# A nanobody interface with vibriobactin-specific isochorismatase

A glutamate on a strand, flanked by helices and an N-terminal loop, marks this site on vibriobactin-specific isochorismatase. The binder is a nanobody. All structures and effects here come from comparing computed models, not from measurement.

Target sequence: MARKVQAAGSLVSRDDCVLIVIDVQEKLMPVISGKKEVAENVIRLARFAGIAGIPVVITEQEKLGPTLPEVKKELAAVRPIPKVHFNCFSCKEFQDEISRIDRPTLILAGVEAHICVLQTALHGLGEYEVHVVSDAVSSRAPDNRKTALERMKQYGATITSTEMFIYEILRKAGTDEFRATLPLVK

Starting nanobody: EVQLLESGGGEVQPGGSLRLSCAASGFTLGRKVMSWYRQAPGKQREWVSVINRRGSTTYAESVKGRFTISRDNAKNTLYLQMSSLRAEDTAVYYCAKLKAFDDDGISFYWGQGTLVTVKP

Predicted starting complex, target first:
Amino acid sequence: MARKVQAAGSLVSRDDCVLIVIDVQEKLMPVISGKKEVAENVIRLARFAGIAGIPVVITEQEKLGPTLPEVKKELAAVRPIPKVHFNCFSCKEFQDEISRIDRPTLILAGVEAHICVLQTALHGLGEYEVHVVSDAVSSRAPDNRKTALERMKQYGATITSTEMFIYEILRKAGTDEFRATLPLVK
Amino acid sequence: EVQLLESGGGEVQPGGSLRLSCAASGFTLGRKVMSWYRQAPGKQREWVSVINRRGSTTYAESVKGRFTISRDNAKNTLYLQMSSLRAEDTAVYYCAKLKAFDDDGISFYWGQGTLVTVKP
Repeated sequence: MARKVQAAGSLVSRDDCVLIVIDVQEKLMPVISGKKEVAENVIRLARFAGIAGIPVVITEQEKLGPTLPEVKKELAAVRPIPKVHFNCFSCKEFQDEISRIDRPTLILAGVEAHICVLQTALHGLGEYEVHVVSDAVSSRAPDNRKTALERMKQYGATITSTEMFIYEILRKAGTDEFRATLPLVK
Repeated sequence: EVQLLESGGGEVQPGGSLRLSCAASGFTLGRKVMSWYRQAPGKQREWVSVINRRGSTTYAESVKGRFTISRDNAKNTLYLQMSSLRAEDTAVYYCAKLKAFDDDGISFYWGQGTLVTVKP
């Protein structure tokens, strides 16, 4: 089935995307550069996905503990997919879930930007639009995050931010959804 | 099956312009990530520009503001409009289609290339 292709420069629709939270885990996050800000933005994205009805997929690299409790709290109904591969698409369960959700745009958040996020983004670009939320991804070393974002952009990923994504989905002020979202962007 | 045929290269004076074309067959170009790369004599192939599935474009710093990637989906053709050309732009230019990312890394289908020479 052919993926929907949006016009150049068009804004992302809530019906066309899935949020993928990659490996935001208790044993990994303590060594991540900017860990507080990344965790906060993942929480904002998770809460917004609930408000907007955007499906969410969570991955967990084996042996790194569970997803942060503050993130999992916002995604209580979503069972994390355990994996041993860095590329999420090498995990059969992940492939099946992304196929079942059947959305043309992947919204990536999580860690590490230069390992699991990068490899998943590069794979996804073959069949999907890939948007990387730059203030919700990171690595242990800041230079690895920077290099990863540049490489993903070079291969055709769209680099966005938590606020850019949220407002892109909302489109206008004054709705009930906008009002429910305001605490996440202030 | 997948074929990429570049054309439009040639000699040009500094400050001049050229438009490169890449005719694609065996796939629908507008539904794929497409790139231009270049290779100067004695150098490694380097990325120049990419256009993604939605039509968003990105450029290497060395060409930003001077080069424009575009496509014509009806003709199944990718373009690179080059302006304000400099001697350092002299290279063979390659059209590339993203093929796969796997255990061996990222791979592309390549065209044969078209030579651009900017005279000193």

Numbering is sequential along each chain and follows no antibody scheme. Substitutions are always in the nanobody, and the residues they contact are the target's. Each mutant derives from the running best, initially the starting design.

## CDR2 and the target helices

Thr58Asn and Ile106Val replace a CDR2 residue resting on Lys153 and a CDR3 residue against Tyr155. Relative to the running best, the mutant probably binds the same, and it is not kept. Both contacts persist and Val106 adds Leu122, suggesting that both positions accept similar side chains.

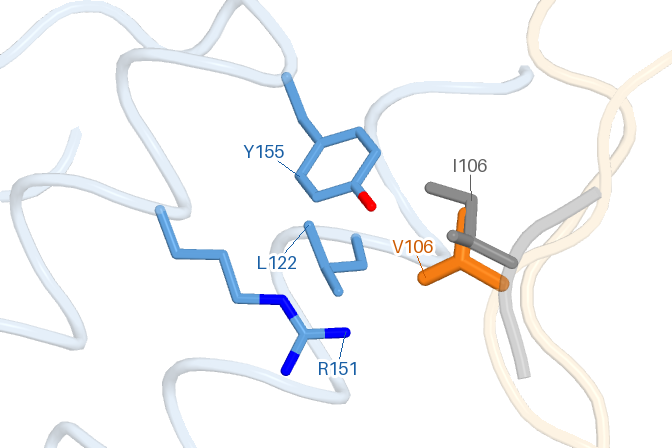
Ile106Val near Leu122, Arg151 and Tyr155, with the old side chain gray, the new one orange and target residues blue. These views use one predicted model apiece and draw its polar contacts as dashes; the text goes by what most predictions agree on, which may be fewer bonds.

Arg54Tyr is paired with Phe101Thr. Arg54 lies against Glu129 and hydrogen-bonds to His131 and the Ala8 and Ser10 backbones, while Phe101 covers Gln119, Leu122 and His123. Our model suggests that the pair severely hinders recognition. No reliable binding orientation emerges, perhaps because tyrosine cannot reproduce arginine's bonds or threonine covers too little helix.

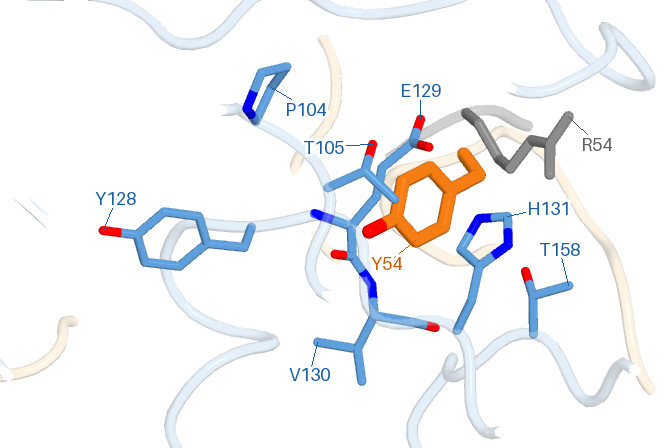
Arg54Tyr, overlaid on the earlier pose, near Thr105, Glu129 and His131.

Val33Met and Val50Tyr enlarge two valines: the first grazes Leu125, Tyr155 and Gly156, and the second meets Gln154 and Gly156. When they are modeled, the complex is greatly destabilized. The nanobody's placement becomes uncertain, possibly through crowding near the target backbone.

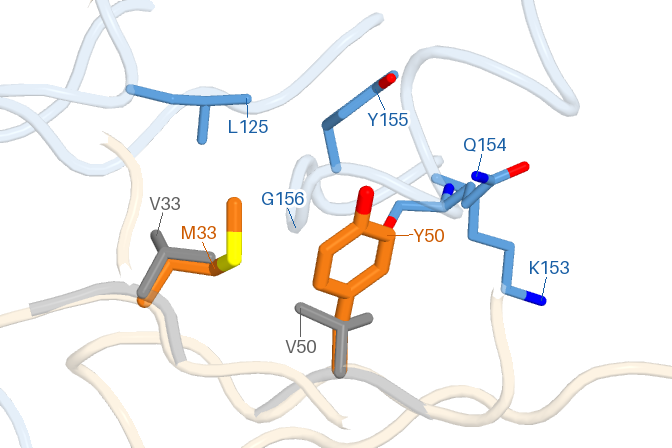
Val50Tyr and Val33Met, overlaid on the earlier pose, near Leu125, Gln154 and Gly156.

Thr58Asn and Ile106Val, facing Lys153 and Tyr155, return with Asp104Ser, at a position lacking a steady partner. On this prediction, binding would be essentially no different, and the starting design stays. Val106 again adds Leu122, and Ser104 remains unengaged, so the lost charge seems unimportant.

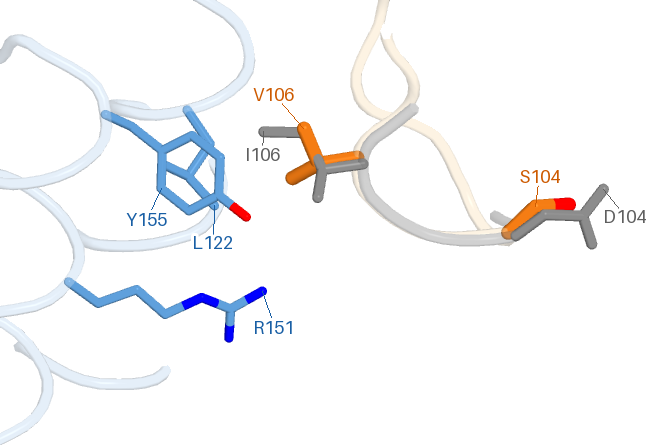
Ile106Val and Asp104Ser, with Leu122, Arg151 and Tyr155.

## CDR1 and the CDR3 contact around target His123

Arg31Lys alone changes a CDR1 residue lying on Val5. It seems to leave predicted complex formation unaffected and is not kept. Lysine, also long and positive, makes the same contact.

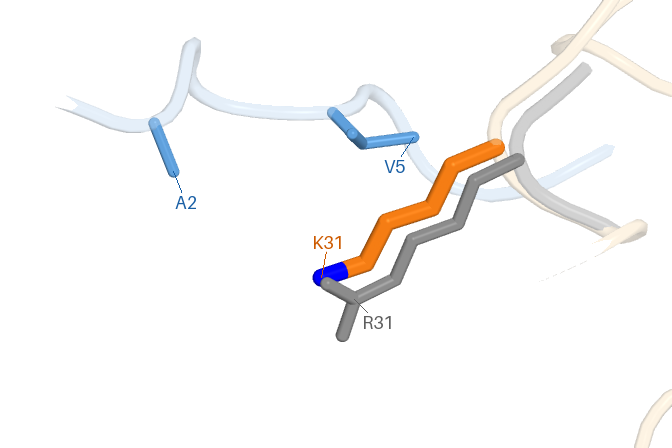
Arg31Lys beside Ala2 and Val5.

Arg31Lys next joins Ala100Gly and Phe101Leu. Arg31 meets Val5, Ala100 has no consistent partner, and Phe101 covers Gln119, Leu122 and His123. Predicted association is favored over the running best, and all three are carried forward. Lys31 leaves Val5, Gly100 brushes Leu122, and Leu101 keeps the helix contacts while adding a backbone hydrogen bond to His123. Nanobody Arg54 gains a salt bridge with Glu129. A slimmer, more flexible CDR3 may seat better, though no substitution can be credited individually.

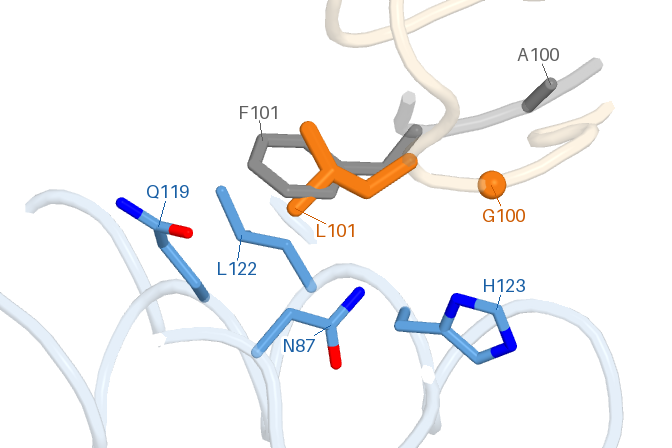
Phe101Leu and Ala100Gly with Asn87, Gln119, Leu122 and His123.

Arg54Asn accompanies Ile106Tyr. Arg54 now bonds to Gly9 and Ser10 and pairs with Glu129 and Glu168, while Ile106 touches Leu122 and Tyr155. The mutant is predicted to bind far worse, with no dependable arrangement. Short, neutral asparagine cannot form salt bridges, and tyrosine may crowd the helices.

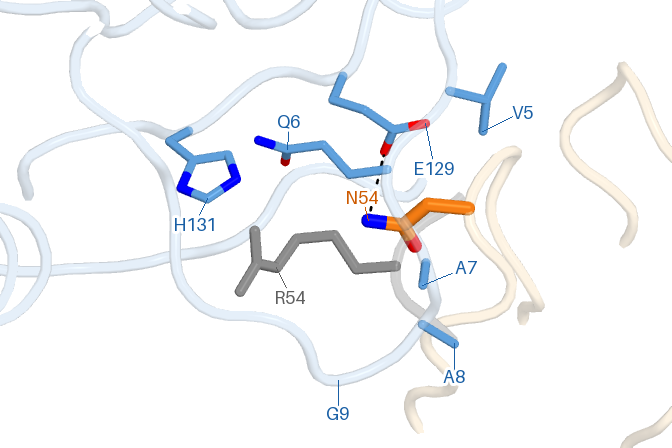
Arg54Asn near Gly9, Glu129 and His131.

Asn52Thr, Thr58Asn and Leu101Ile alter, respectively, hydrogen bonds to Gly156 and Thr158, a contact with Lys153, and the fit around His123. Our model suggests that they strongly hinder recognition. The complex is poorly defined; branching near the backbone at 52 or 101 may be responsible.

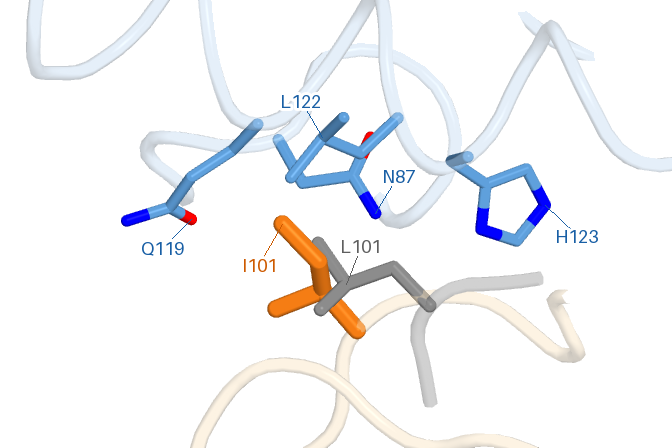
Leu101Ile near Asn87, Gln119, Leu122 and His123.

Thr58Asn and Leu101Val revisit the contacts with Lys153 and with Gln119, Leu122 and His123. The modeled complex is greatly destabilized. Asn58 still meets Lys153, but Val101 reaches only His123 and loses the backbone hydrogen bond. Since Asn58 is tolerated in earlier mutants, valine's shorter reach is the likelier cause.

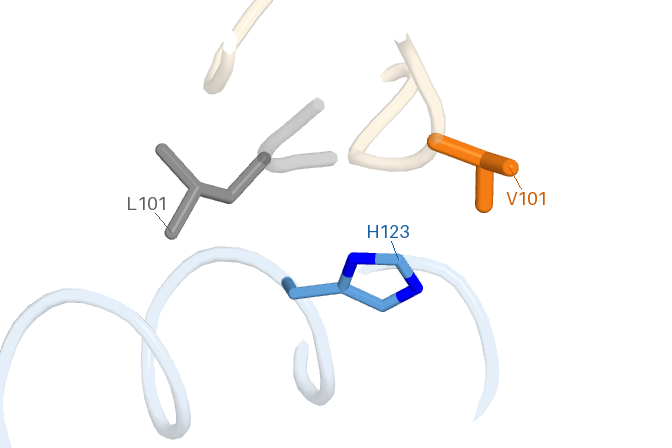
Leu101Val beside His123, with the old binder overlaid on the new pose.

## CDR1, CDR2 and the target's N-terminal loop

Lys32Tyr replaces a CDR1 lysine that forms a salt bridge with Glu127. On this prediction, binding would be stronger, and Tyr32 is carried forward. The ring only skims Met1, Ala2, Gly126 and Glu127. Nanobody Arg53 gains a hydrogen bond to the Lys4 backbone while other contacts lapse, so the contacts do not readily explain the gain.

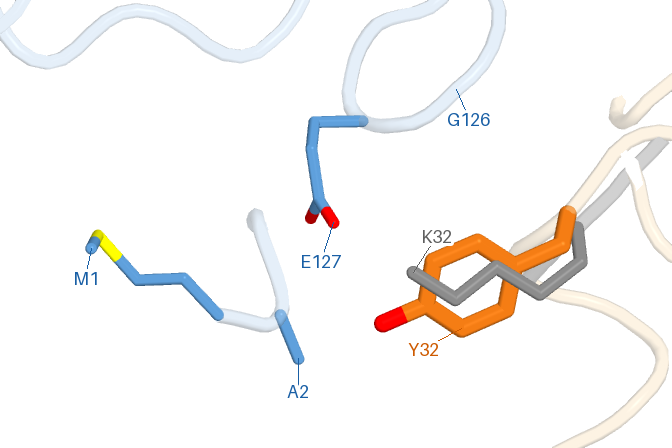
Lys32Tyr with Met1, Ala2, Gly126 and Glu127.

Lys31Arg, Tyr32Leu and Phe108Leu change residues that rest on Val5, skim the N-terminus and lie against Tyr155, respectively. Together they seem to strongly disfavor complex formation in the model. Arg31 only grazes Val5, Leu32 settles on Glu127, and Leu108 loses steady contact. Removing either aromatic ring could account for the decline.

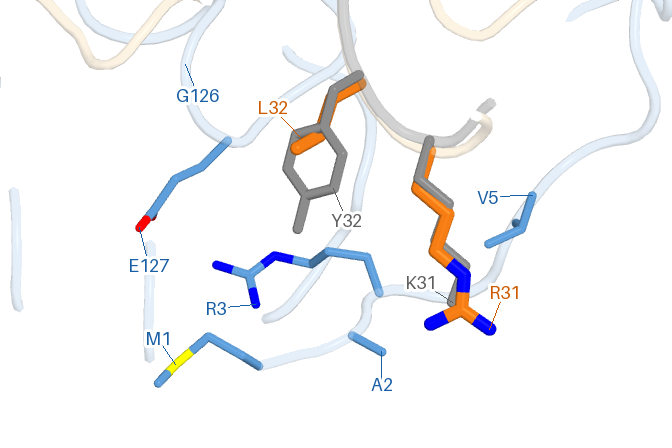
Tyr32Leu and Lys31Arg near Ala2, Val5 and Glu127.

Arg53Val is combined with Ile106Val. Arg53 bonds to the Lys4 and Glu127 backbones and lies along Val5, Tyr128 and Glu129; Ile106 meets Leu122 and Tyr155. Predicted association is favored, and this mutant becomes the running best. Val53 keeps only Glu129 and Val106 only Tyr155, and some neighboring CDR2 hydrogen bonds disappear. However, nanobody Lys31 gains contacts with Arg3 and Lys4, including a backbone hydrogen bond to Arg3. Removing the long arginine may let the target's N-terminus approach CDR1.

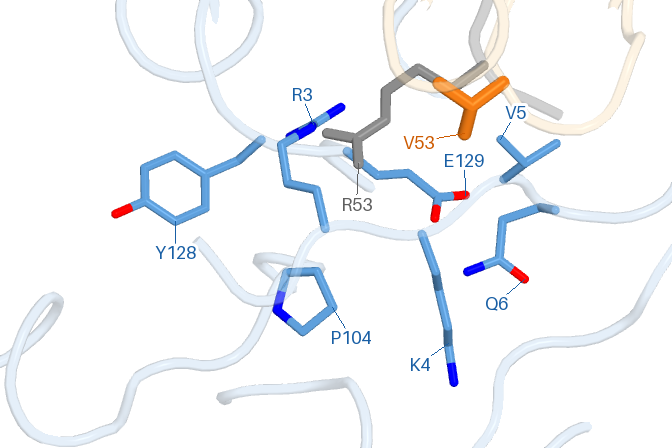
Arg53Val near Arg3, Lys4, Tyr128 and Glu129.

## The strand at target Glu129 and the adjoining helices

Val53Trp and Val106Phe put large rings where valines meet Glu129 and Tyr155. Relative to the running best, the mutant is expected to bind far worse. It cannot be placed reliably, suggesting that at least one position lacks room for a rigid ring.

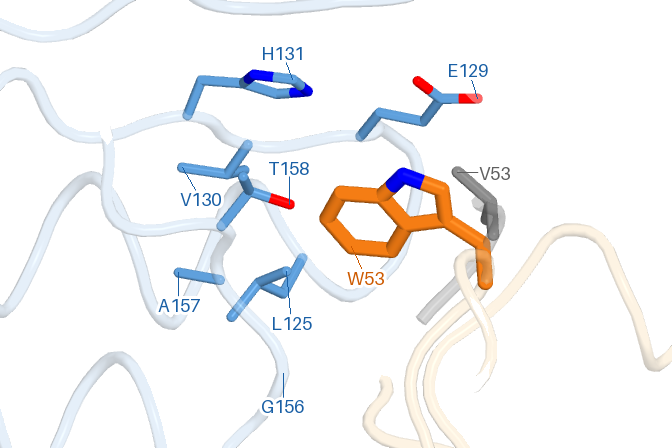
Val53Trp near Glu129, His131 and Thr158.

Asn52Thr and Arg54Phe both alter CDR2. Asn52 bonds to Thr158, while Arg54 pairs with Glu129 and bonds to Gln6, Gly9, Ser10 and Leu11. Our model suggests that recognition is severely hindered. No convincing complex forms, plausibly because phenylalanine offers neither charge nor side-chain hydrogen bonds, though Thr52 may contribute.

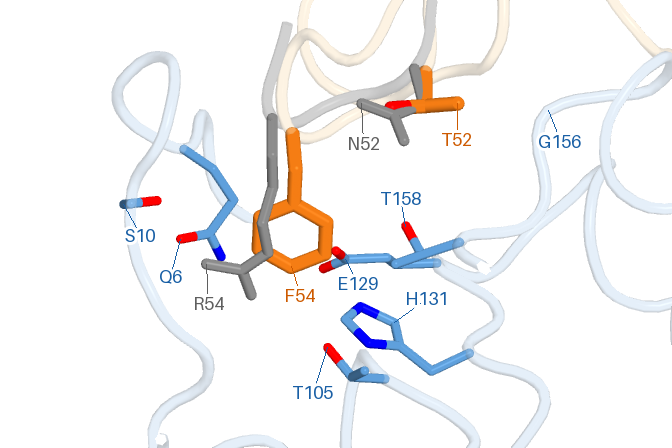
Arg54Phe and Asn52Thr, overlaid on the earlier pose, near Gln6, Ser10, Glu129 and Thr158.

Lys31Arg and Val53Arg restore starting residues where Lys31 lies along Arg3, Lys4 and Val5 and Val53 meets Glu129. When they are modeled, the complex is destabilized. Arg53 regains its bond to Lys4 and other CDR2 bonds return, but Arg31 keeps only Val5. This supports the inference that CDR1's hold on the N-terminus outweighs those bonds.

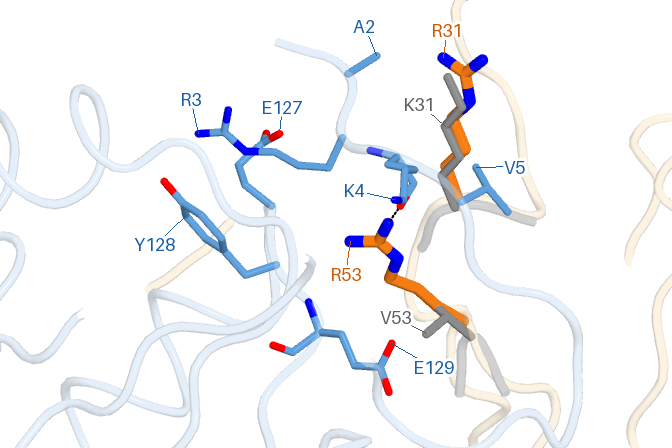
Val53Arg and Lys31Arg with Arg3, Lys4, Val5 and Glu129.

Arg54Lys, Leu98Ile and Leu101Ile alter the network around Glu129, the contact with Leu125 and Gly126, and the contact with Gln119 and His123, respectively. On this prediction, binding would be much weaker. Both isoleucines keep their partners. Lys54 retains the salt bridge but loses Gln6, Leu11 and Val12, suggesting that charge alone cannot replace arginine's broad hydrogen-bonding group, although its effect is not isolated.

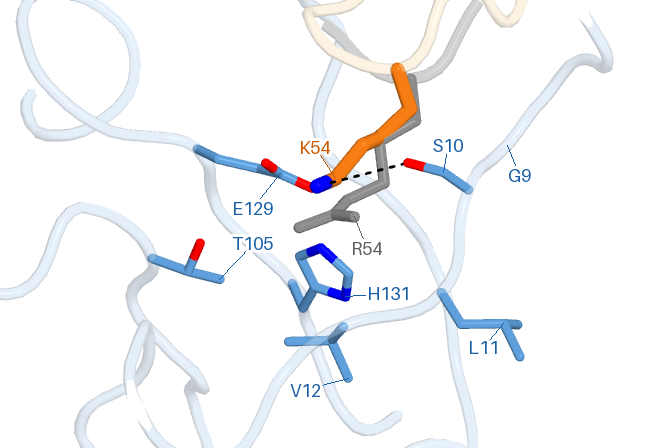
Arg54Lys with Gly9, Ser10, Leu11, Val12 and Glu129.

Val50Asp, Leu98Tyr and Val106Met replace nonpolar residues on Gly156, on Leu125 and Gly126, and on Tyr155. They seem to strongly disfavor the modeled complex, leaving its geometry unresolved. Burying a charge at 50 or adding bulk against the helices could explain this.

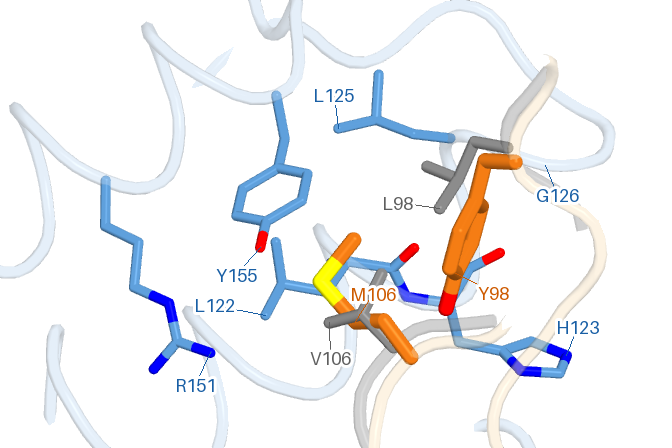
Leu98Tyr and Val106Met, overlaid on the earlier pose, near Leu122, Leu125 and Tyr155.

Val53Arg, Thr58Asn and Leu98Phe change residues that meet Glu129, graze Lys153, and cover Leu125 and Gly126. Predicted association is strongly disfavored relative to the running best. Arg53 adds Tyr128, Asn58 rests on Lys153, and Phe98 adds Leu122 and Tyr155, yet nanobody Lys31 loses Arg3 and Lys4. Arg53 may again separate CDR1 from the N-terminus, with the larger Phe98 possibly adding strain.

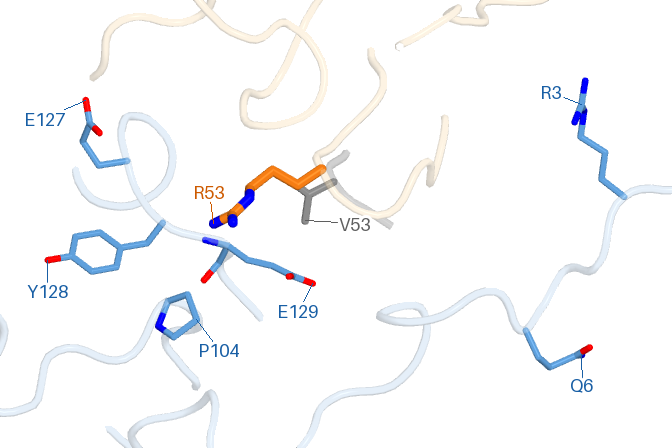
Val53Arg near Arg3, Tyr128 and Glu129.

## What the target wants from a binder

The overall best design carries Arg31Lys, Lys32Tyr, Arg53Val, Ala100Gly, Phe101Leu and Ile106Val. Its interface is modeled with confidence, and it is predicted to bind far better than the start.

Final sequence: EVQLLESGGGEVQPGGSLRLSCAASGFTLGKYVMSWYRQAPGKQREWVSVINVRGSTTYAESVKGRFTISRDNAKNTLYLQMSSLRAEDTAVYYCAKLKGLDDDGVSFYWGQGTLVTVKP

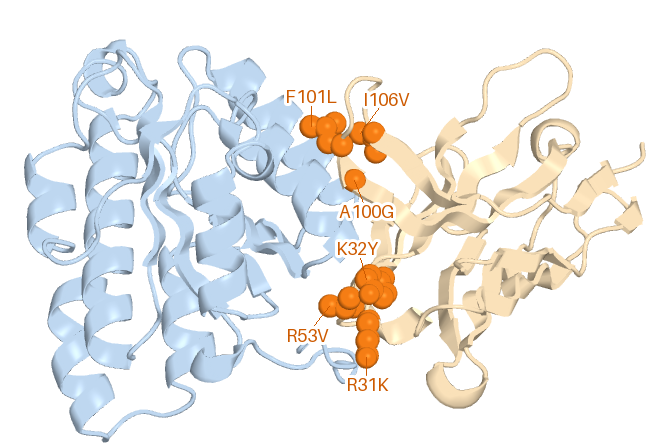
The final complex, with the target pale blue, the nanobody pale orange and side chains that differ from the start as orange spheres.

The predictions favor arginine at nanobody position 54, linking target Glu129 to the N-terminal loop, and Asn52 bonding to target Thr158. They also favor Tyr32 and a compact valine at 53, with Lys31 lying along target Arg3 to Val5. Against the helices, they favor nonpolar side chains: Leu98 on Leu125, Leu101 (following Gly100) on Gln119 and His123, Val106 and Phe108 on Tyr155, and the unvaried Trp47 on Gln154. Small valines at 33 and 50 cover target Gly156.

The predictions disfavor mutants that replace Arg54, shorten Leu101, restore Arg53, put a charge at 50, or introduce rings at 50, 53, 98 or 106, although these lessons rest on combined substitutions. Fit across the whole interface appears to matter more than extra contacts at any one residue.